# A minibinder for a bacterial nitroreductase domain-containing protein

Target, a bacterial nitroreductase domain-containing protein: MPTLSPRDLVERLSWRYATKKFDPAKKIPPDVWAALEQSLLLSPSSFGLQPWAFIVVNDRATREKLFAASWNQPQILAASHLVVFAIRKNLKAADAEKLIDRIVEVRNVPRESLEGYKGMMTGFLGNPPAGFRIDDWSARQLYIALGTFLTSCAALGVDACPMEGIQPADYDRILGLAKQGLGAVCVATAGYRAADDGYASLAKVRYPAEQIVQRV

Starting binder: VTKYEVFKELGRPASLMKYYIENPESSAQQVEDAADEFMSHVEENGVDVGGMDLSPLLADDTKAMVDSMSPEEKQKLKDMADPIVDVFNLQ

Co-folded model of the target and the binder:
């Protein structure tokens, strides 16, 4: 399997930015999009609990309702693809049972061999430490998937903008998420930058490595 | 109420004003509502806007003010709004 060179990795991550304007005439090819969807599915999470759902919004009328719920930000309408990043709310011991069932199904192992793993998850979910908020923990897992998606877009030459400027209650209502036990957190728009997006030429601002990277 | 929550409430009206500046089909009510929402949060929370010129948002007829602006004046308002909105487009 060919590996991405260290130089190419840094170049791709430098090349991407929070895309301000998309070219609405340019669409992500279906095979490229299918790979980007896989990047969401393949994202790691604590225990592998995957406390998330991803809503790919293709319907134009739905995008227009979400546009109003996204501060009328133009990326919502212009991007080739829109993904809503949602958590599974109020994660419970039953969700650990579902994961165990999936492990059995995929790995074809005896369920009894997973009792220790299950016990750790149900103990975590059933008796969280004081002050622990399970939905905040699930949002931290969801952001791993967001980071994986953004990196995958960059690797495939696809522009993306991660966006927190939304009204989550409106998203939940428009998409019927509460009935599914889901809550919207943020979105990502994906596509190709417009030629006149002035932000594309701005130098990326990061603290120097000696300030934020410690080597012990 | 946290400072993050206050800034998020500023993000919406700032972004709406940016959109309405570029879209003349916007109603006078839409433009006025966004300006009122922005100024209400600035005033209610004592937000320091760093010397930004807020006079267009205080106009008696905000849509008429916006529609009469030169391209340069419209760009100044977008430049005011952009940093507020950019906070919520993960940089």
């Amino acid at each position: 399997m060919p590996t991405l060179s260290p130089r190419d990795l840094v170049e791709r991550l430098s090349w991407r930015y929070a895309t301000k304007k998309f070219d609405p005439a340019k669409k992500i090819p279906p095979d490229v999009w299918a790979a980007l969807e896989q990047s969401l599915l393949l994202s790691p999470s604590s225990f592998g609990l995957q406390p998330w759902a991803f809503i790919v919004v293709n319907d134009r009328a739905t995008r227009e309702k979400l546009f109003a719920a996204s501060w009328n930000q133009p990326q919502i309408l212009a991007a080739s693809h829109l993904v809503v990043f949602a958590i599974r709310k109020n994660l419970k011991a039953a969700d650990a049972e579902k994961l165990i069932d999936r492990i059995v199904e995929v790995r074809n192992v005896p369920r009894e061999s997973l009792e220790g793993y299950k016990g750790m998850m149900t103990g975590f979910l059933g008796n969280p430490p004081a002050g622990f908020r399970i939905d905040d923990w699930s949002a931290r897992q969801l952001y791993i998937a967001l980071g994986t998606f953004l990196t995958s877009c960059a690797a495939l030459g696809v522009d993306a903008c991660p966006m927190e400027g939304i009204q989550p209650a409106d998203y939940d209502r428009i998409l019927g998420l509460a009935k599914q036990g889901l809550g919207a957190v943020c979105v990502a728009t994906a596509g190709y930058r417009a030629a006149d997006d002035g932000y594309a030429s701005l130098a990326k601002v990061r603290y120097p490595a000696e300030q934020i990277v410690q080597r012990v | 109420v946290t400072k993050y929550e206050v800034f998020k409430e500023l993000g919406r009206p700032a972004s709406l004003m940016k959109y309405y500046i570029e879209n003349p089909e916007s109603s006078a009510q839409q433009v006025e509502d966004a300006a009122d929402e922005f100024m209400s949060h600035v005033e209610e929370n004592g937000v320091d806007v760093g010397g930004m010129d807020l006079s267009p948002l205080l106009a008696d007829d905000t849509k008429a003010m916006v529609d009469s602006m030169s391209p340069e004046e419209k760009q100044k308002l977008k430049d005011m709004a952009d940093p507020i909105v950019d906070v919520f487009n993960l940089q």

All structures and binding outcomes here come from computed predictions, and none has been measured.

## The first helix and the C-terminal tail

The first candidate carries G11I, S15Y and L90F and is predicted to bind far more weakly than the starting design. In that design, binder Gly11 and Ser15, on the first helix, lie beside target Trp71, and Ser15 hydrogen-bonds to its backbone. Leu90, in the binder's tail, rests against target Pro162 and Glu164. All three side chains grow, so crowding is plausible, but no reliable complex emerges to show it.

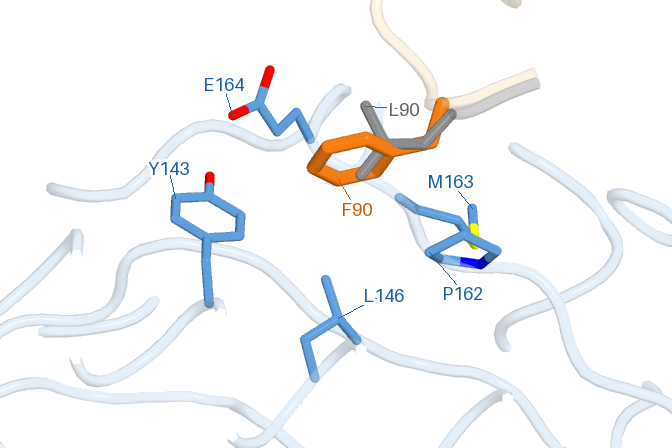
L90F near target Tyr143, Leu146, Pro162 and Glu164, with the old side chain gray, the new one orange and target residues blue. Here and below, any dashes link polar atoms that lie close in one sampled model; a bond that most other predictions lack is treated as absent in the text.

The combination K8R, Q30E and T62V is computed to be favorable and becomes the incumbent. Binder Lys8 lay against target Trp71, whereas Arg8 only grazes it and Glu164. On the binder's second helix, Glu30 comes just within reach of target Asn72, while position 62 stays off the interface. These faint contacts do not explain the gain.

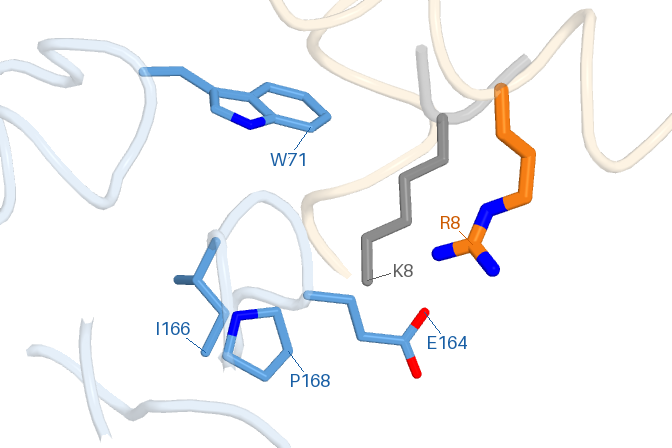
K8R with target Trp71, Glu164, Ile166 and Pro168.

With R8Y, D82N and L90M, the binder is predicted to bind much more weakly. Its Tyr8 merely skims target Trp71 and Ile166, and its neutral Asn82 gives up the aspartate's salt bridge to target Lys20. Binder Met90 reaches target Tyr143 and Leu146 but lacks the leucine's backbone hydrogen bond to Pro162. The whole binder moves, and its Gln91 loses a hydrogen bond to target Arg206.

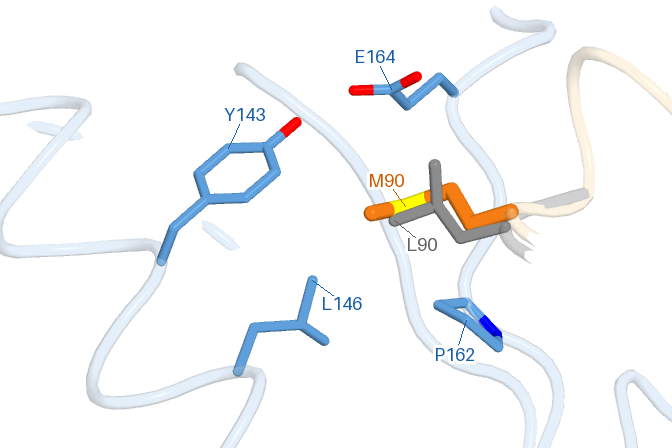
L90M among target Tyr143, Leu146, Pro162 and Glu164.

K3E with P13L is computed to be favorable, and both mutations are carried forward. Neither first-helix position makes lasting contact with the target, before or after. Elsewhere, binder Arg8 and Phe88 gain hydrogen bonds to the backbone of target Ile166 and Gly165, respectively. Proline disrupts helices, so its removal may steady this one, though the two mutations are not tested apart.

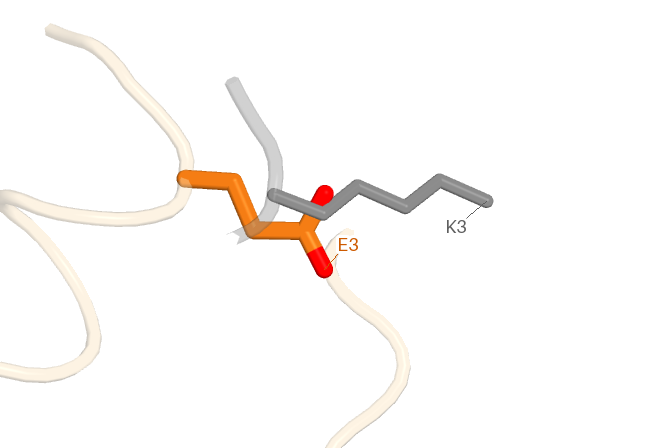
K3E, with no target residue close enough to be drawn.

A candidate bearing S15L, N89L and Q91E is predicted to bind far more weakly. Binder Leu15 still meets target Trp71 but has no hydroxyl to bond with its backbone. In the tail, Leu89 keeps contact with target Cys161 and Met163, loses the asparagine's hydrogen bond to Gln73 and touches Lys20, while position 91 remains peripheral. The binder settles differently, and its Asp82 parts from target Lys20.

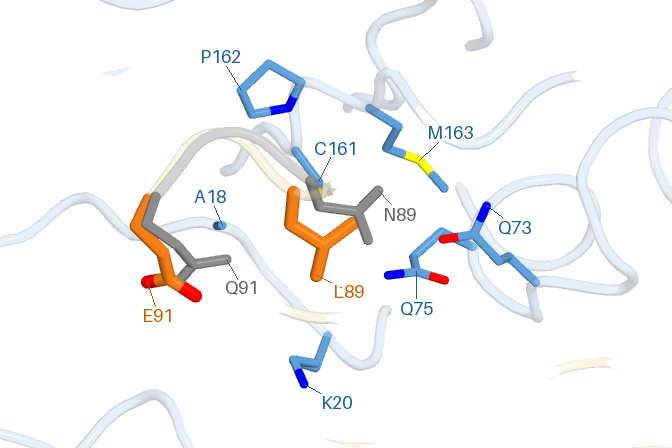
N89L and Q91E with target Lys20, Gln73, Cys161 and Met163.

## Around target Trp71 and the Glu164 loop

Together, L16K, F88Y and Q91N are computed to be unfavorable. Binder Leu16 fitted against target Trp71 and Asn72, which the charged Lys16 scarcely reaches. Tyr88, on the binder's fourth helix, keeps the contact with target Trp71 but loses the backbone bond to Gly165, and Asn91 stays marginal. The binder's Asp82 salt bridge and its Asp86 hydrogen bond to target Tyr199 also disappear, so the cost may be spread across the interface.

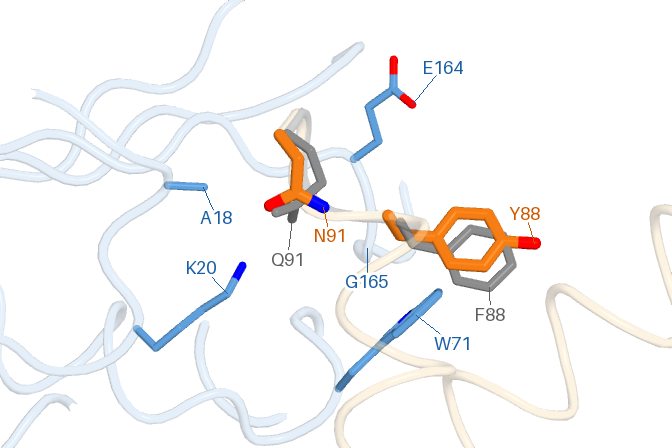
F88Y and Q91N with target Ala18, Lys20, Trp71, Glu164 and Gly165.

K18W, D82W and F88S give a binder predicted to bind much more weakly, with no dependable placement on the target. Replacing binder Lys18 removes a positive charge near target Lys20, which could help in principle. However, Trp82 cannot form a salt bridge to that lysine, and Ser88 offers target Trp71 little of the surface that phenylalanine did.

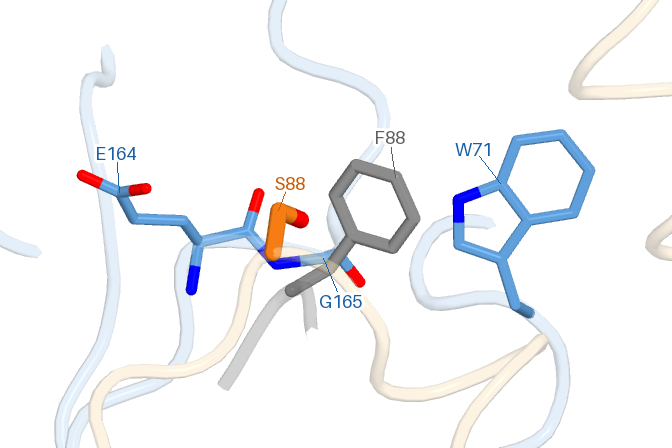
F88S beside target Trp71, Glu164 and Gly165.

The set G11K, S15G and L90A is computed to be strongly unfavorable, and the complex cannot be modelled with confidence. It puts a long, charged side chain near target Trp71, removes the binder's Ser15 hydroxyl and trims the leucine that covered target Pro162. Any of these could contribute.

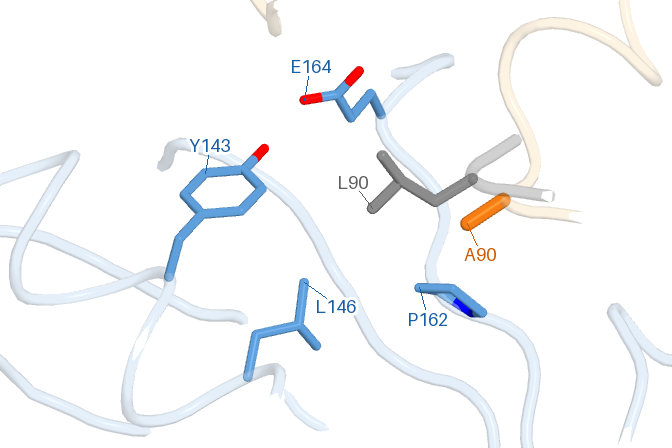
L90A with target Tyr143, Leu146, Pro162 and Glu164.

Much weaker binding is predicted for G11R, R12H and D82G, again without a trustworthy structure. The long side chain of binder Arg12 lay along target Trp71, and the shorter histidine may not replace it. Binder Gly82 forfeits the salt bridge and is a poor helix former. Arg11 adds bulk where the binder had no side chain.

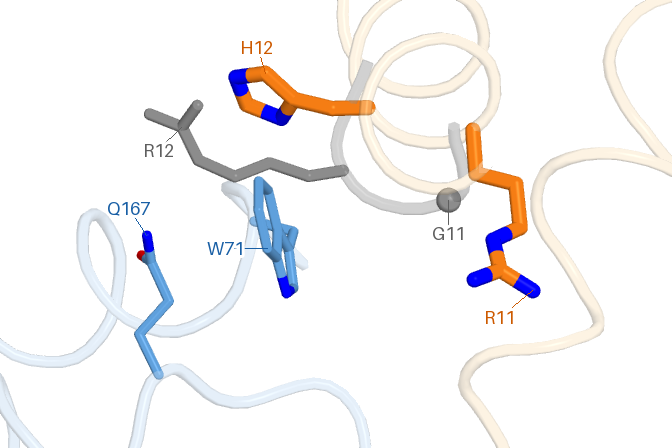
R12H and G11R near target Trp71 and Gln167.

The pair Y19T and F88E is computed to be highly unfavorable and leaves the binding mode unresolved. It removes the binder's aromatic rings from target Phe67 and Asn72 on one side and Trp71 on the other. Binder Glu88 would also bring negative charge near target Glu164, a likely mismatch.

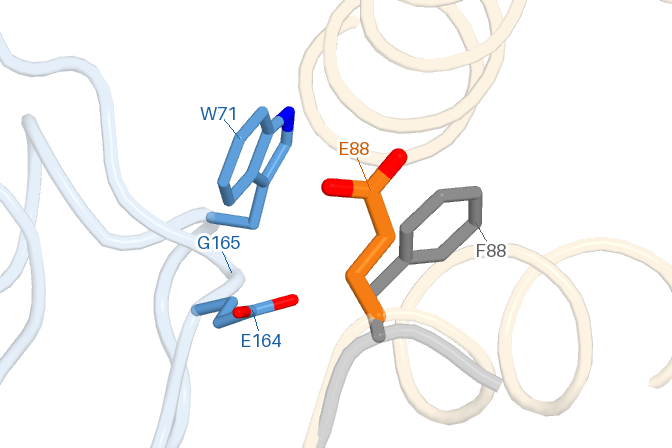
F88E beside target Trp71, Glu164 and Gly165.

A binder with L16Y, Y19F and F88N is predicted to bind far more weakly. Its Tyr16 adds a hydrogen bond to the backbone of target Ala68, Phe19 preserves the tyrosine's contacts, and Asn88 retains the backbone bonds and touches target Trp71. Yet binder Arg8 loses its bond to target Ile166, and Asp82 its salt bridge. A small polar amide may also be a poorer partner for tryptophan than a phenyl ring is.

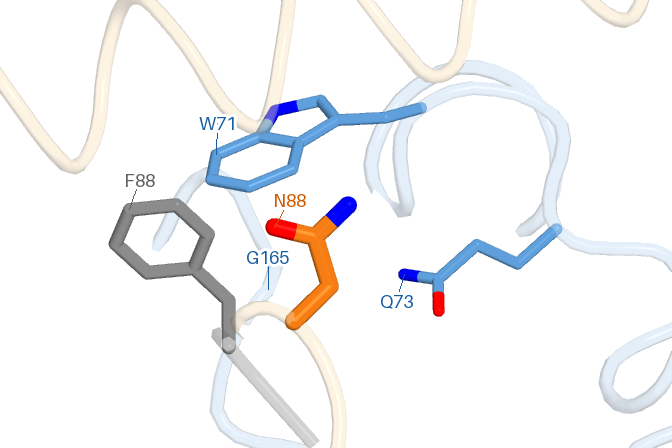
F88N with target Trp71, Gln73 and Gly165.

G11F, D86M and L90Y are computed to be very unfavorable, and no credible complex results. Binder Asp86 formed a salt bridge with target Lys20 and a hydrogen bond with Tyr199, a polar role that methionine cannot fill. The rings at binder positions 11 and 90 may also be too large.

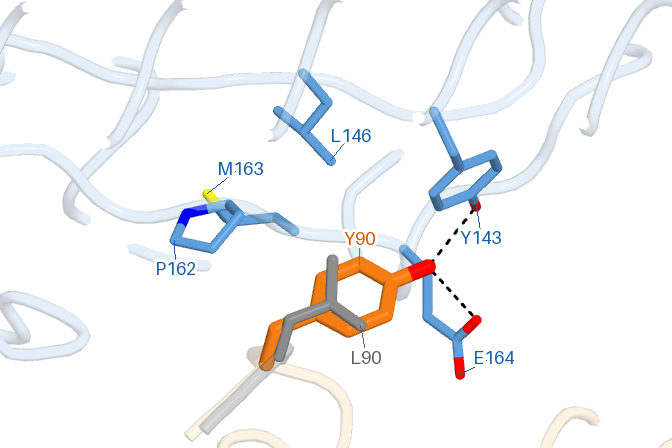
L90Y with target Tyr143, Leu146, Pro162, Met163 and Glu164.

## The edges of the site and the tail near target Pro162

Combining S15A, D82N and L90M is computed to be roughly neutral, so the incumbent stays. Binder Ala15 touches target Trp71 without the hydrogen bond, and Asn82 lacks the salt bridge. Met90 extends to target Tyr143 and Leu146, this time keeping its backbone bond to Pro162. Neither lost polar contact therefore seems essential, although the methionine may compensate. The result also casts suspicion on R8Y in the earlier candidate with D82N and L90M, though the two backgrounds differ.

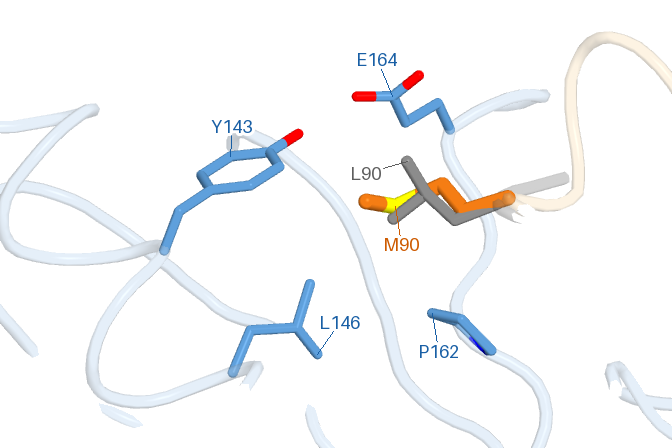
L90M beside target Tyr143, Leu146, Pro162 and Glu164.

The candidate with Y19S, E30H and N89P is predicted to bind much more weakly. Binder Ser19 hydrogen-bonds to target Asn72 but no longer reaches Phe67, and His30 loses the bond that Glu30 makes to Asn72 in the incumbent. Binder Pro89 keeps contact with target Cys161 but not Gln73 or Met163. Its rigid ring may distort the tail, as neighboring Phe88 loses its backbone bond to target Gly165.

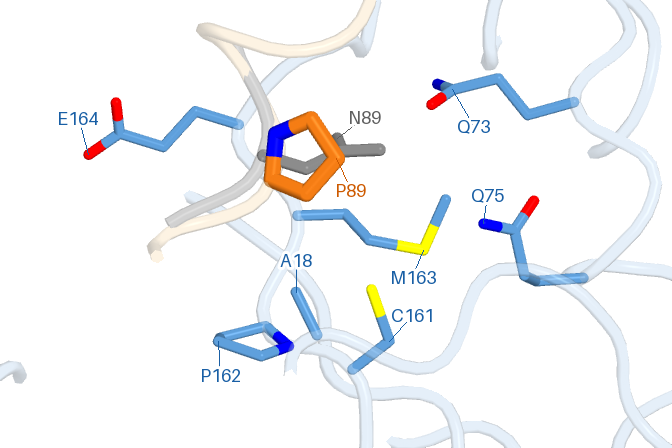
N89P with target Gln73, Cys161, Pro162 and Met163.

Y4R, M80A and P83D prove strongly unfavorable in the computation. Binder Arg4 gains a salt bridge to target Glu164, where Tyr4 has no persistent contact in the incumbent. Binder position 80 stays clear of the target, and 83 only brushes target Tyr199. Meanwhile binder Leu16 comes away from target Trp71 and Asn72, suggesting a rearrangement that the new ion pair does not repay.

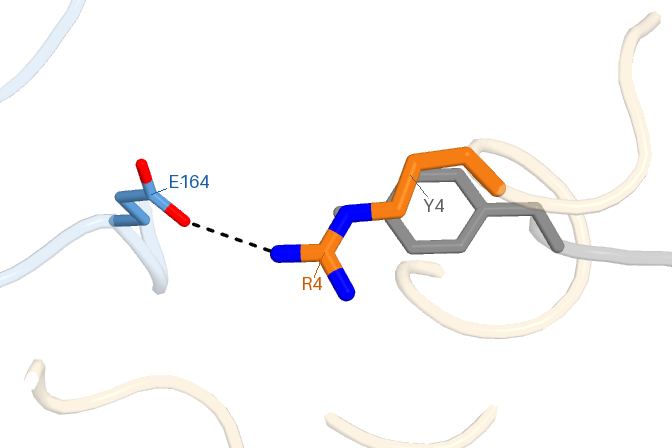
Y4R beside target Glu164.

With E9D, E30Q and N89L, the binder is predicted to bind more tightly and becomes the incumbent. Its position 9 stays off the interface, and the restored Gln30 keeps the hydrogen bond to target Asn72. Binder Leu89 gives up the bond to target Gln73 and nestles among Ala18, Cys161 and Met163, while Leu90 gains contact with target Tyr143, although Phe88 loses its bond to Gly165. Leucine plausibly suits these nonpolar neighbors, but it is not tested alone. Its earlier appearance in a much poorer candidate now points toward S15L or Q91E as the liability.

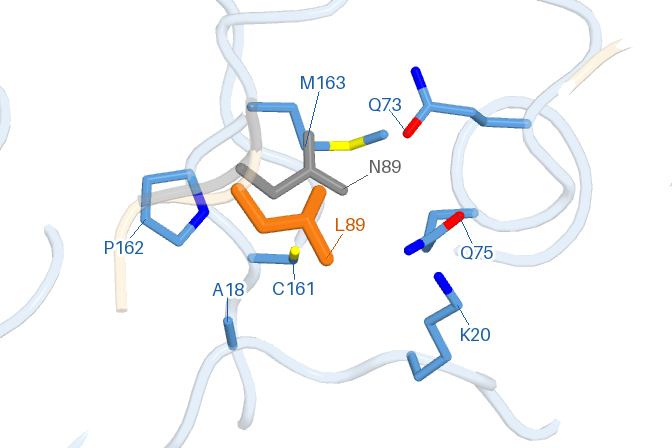
N89L among target Ala18, Gln73, Cys161 and Met163.

The trio S15I, L89I and Q91E is computed to be markedly unfavorable. Binder Ile15 loses the hydrogen bond to target Trp71. Since alanine is tolerated there, bulk is the likelier problem. Binder Ile89 leaves target Ala18 and Met163, and Leu90 leaves Tyr143. Binder Glu91 forms a salt bridge with target Lys20 while Asp82 loses its own, so one ion pair merely replaces another.

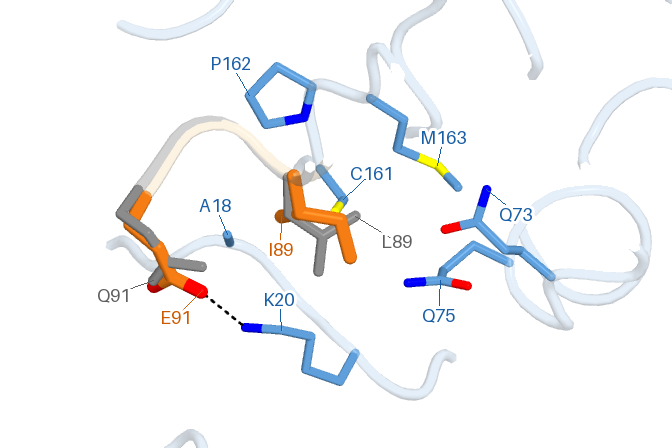
L89I and Q91E with target Ala18, Lys20, Cys161 and Met163.

R12E, D82E and L90P yield a candidate predicted to bind far more weakly, with no convincing bound arrangement. Binder Glu12 reverses the charge beside target Trp71, while Glu82 keeps its charge on a longer side chain. Binder Pro90 has no backbone NH, so it may break the main-chain pairing with target Pro162.

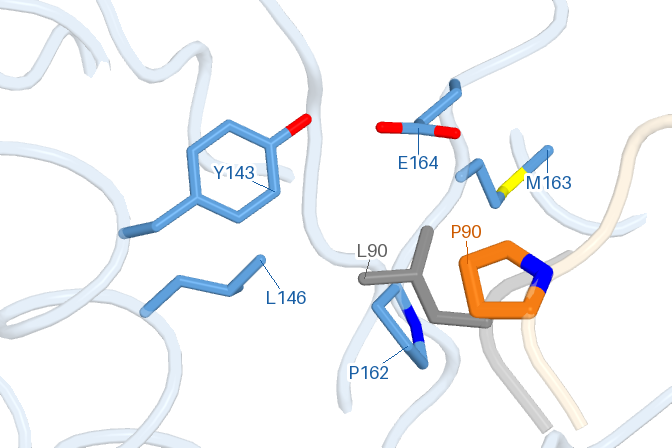
L90P with target Tyr143, Leu146, Pro162, Met163 and Glu164.

## The interface as a whole

The best design differs from the start by K3E, K8R, E9D, P13L, T62V and N89L. It is predicted to bind far more tightly than the start, and its interface is modelled with confidence.

Final binder: VTEYEVFRDLGRLASLMKYYIENPESSAQQVEDAADEFMSHVEENGVDVGGMDLSPLLADDVKAMVDSMSPEEKQKLKDMADPIVDVFLLQ

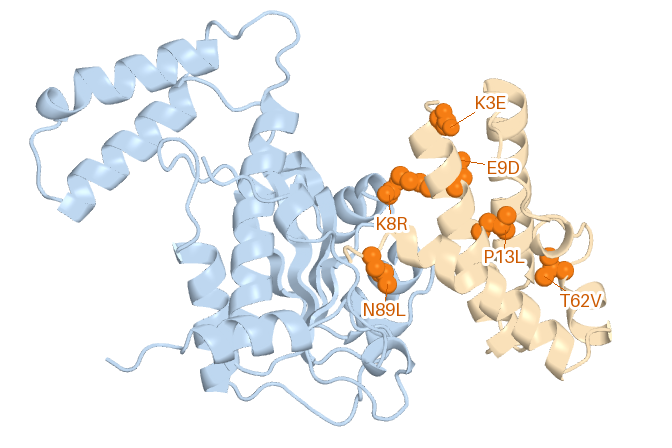
The final complex, with the target pale blue, the binder pale orange and side chains that differ from the start as orange spheres.

Every candidate changes several residues, so single-position preferences remain inferences. Around target Trp71, the predictions favor a binder with Arg12, Leu16 and aromatic Phe88, together with glycine at 11 and a small serine or alanine at 15. Binder Tyr19 supplies a ring for target Phe67, Gln30 a hydrogen bond for Asn72, and Arg8 hydrogen bonds for the backbone of Glu164 and Ile166.

In the binder's tail, they favor leucine at 89 against target Ala18, Cys161 and Met163, and leucine or methionine at 90 against Tyr143 and Pro162. The main chain of binder residues 88, 90 and 91 should stay free to bond with target Glu164, Pro162 and Arg206, respectively. Binder Asp86 suits target Lys20 and Tyr199, while the additional salt bridge from Asp82 appears more dispensable.

The predictions disfavor candidates with bulky residues at binder positions 11 or 15, small or polar replacements for the rings at 19 and 88, proline at 89 or 90, an aromatic residue at 90, or glutamate at 91. They also caution against accepting a new salt bridge at the expense of existing nonpolar contacts.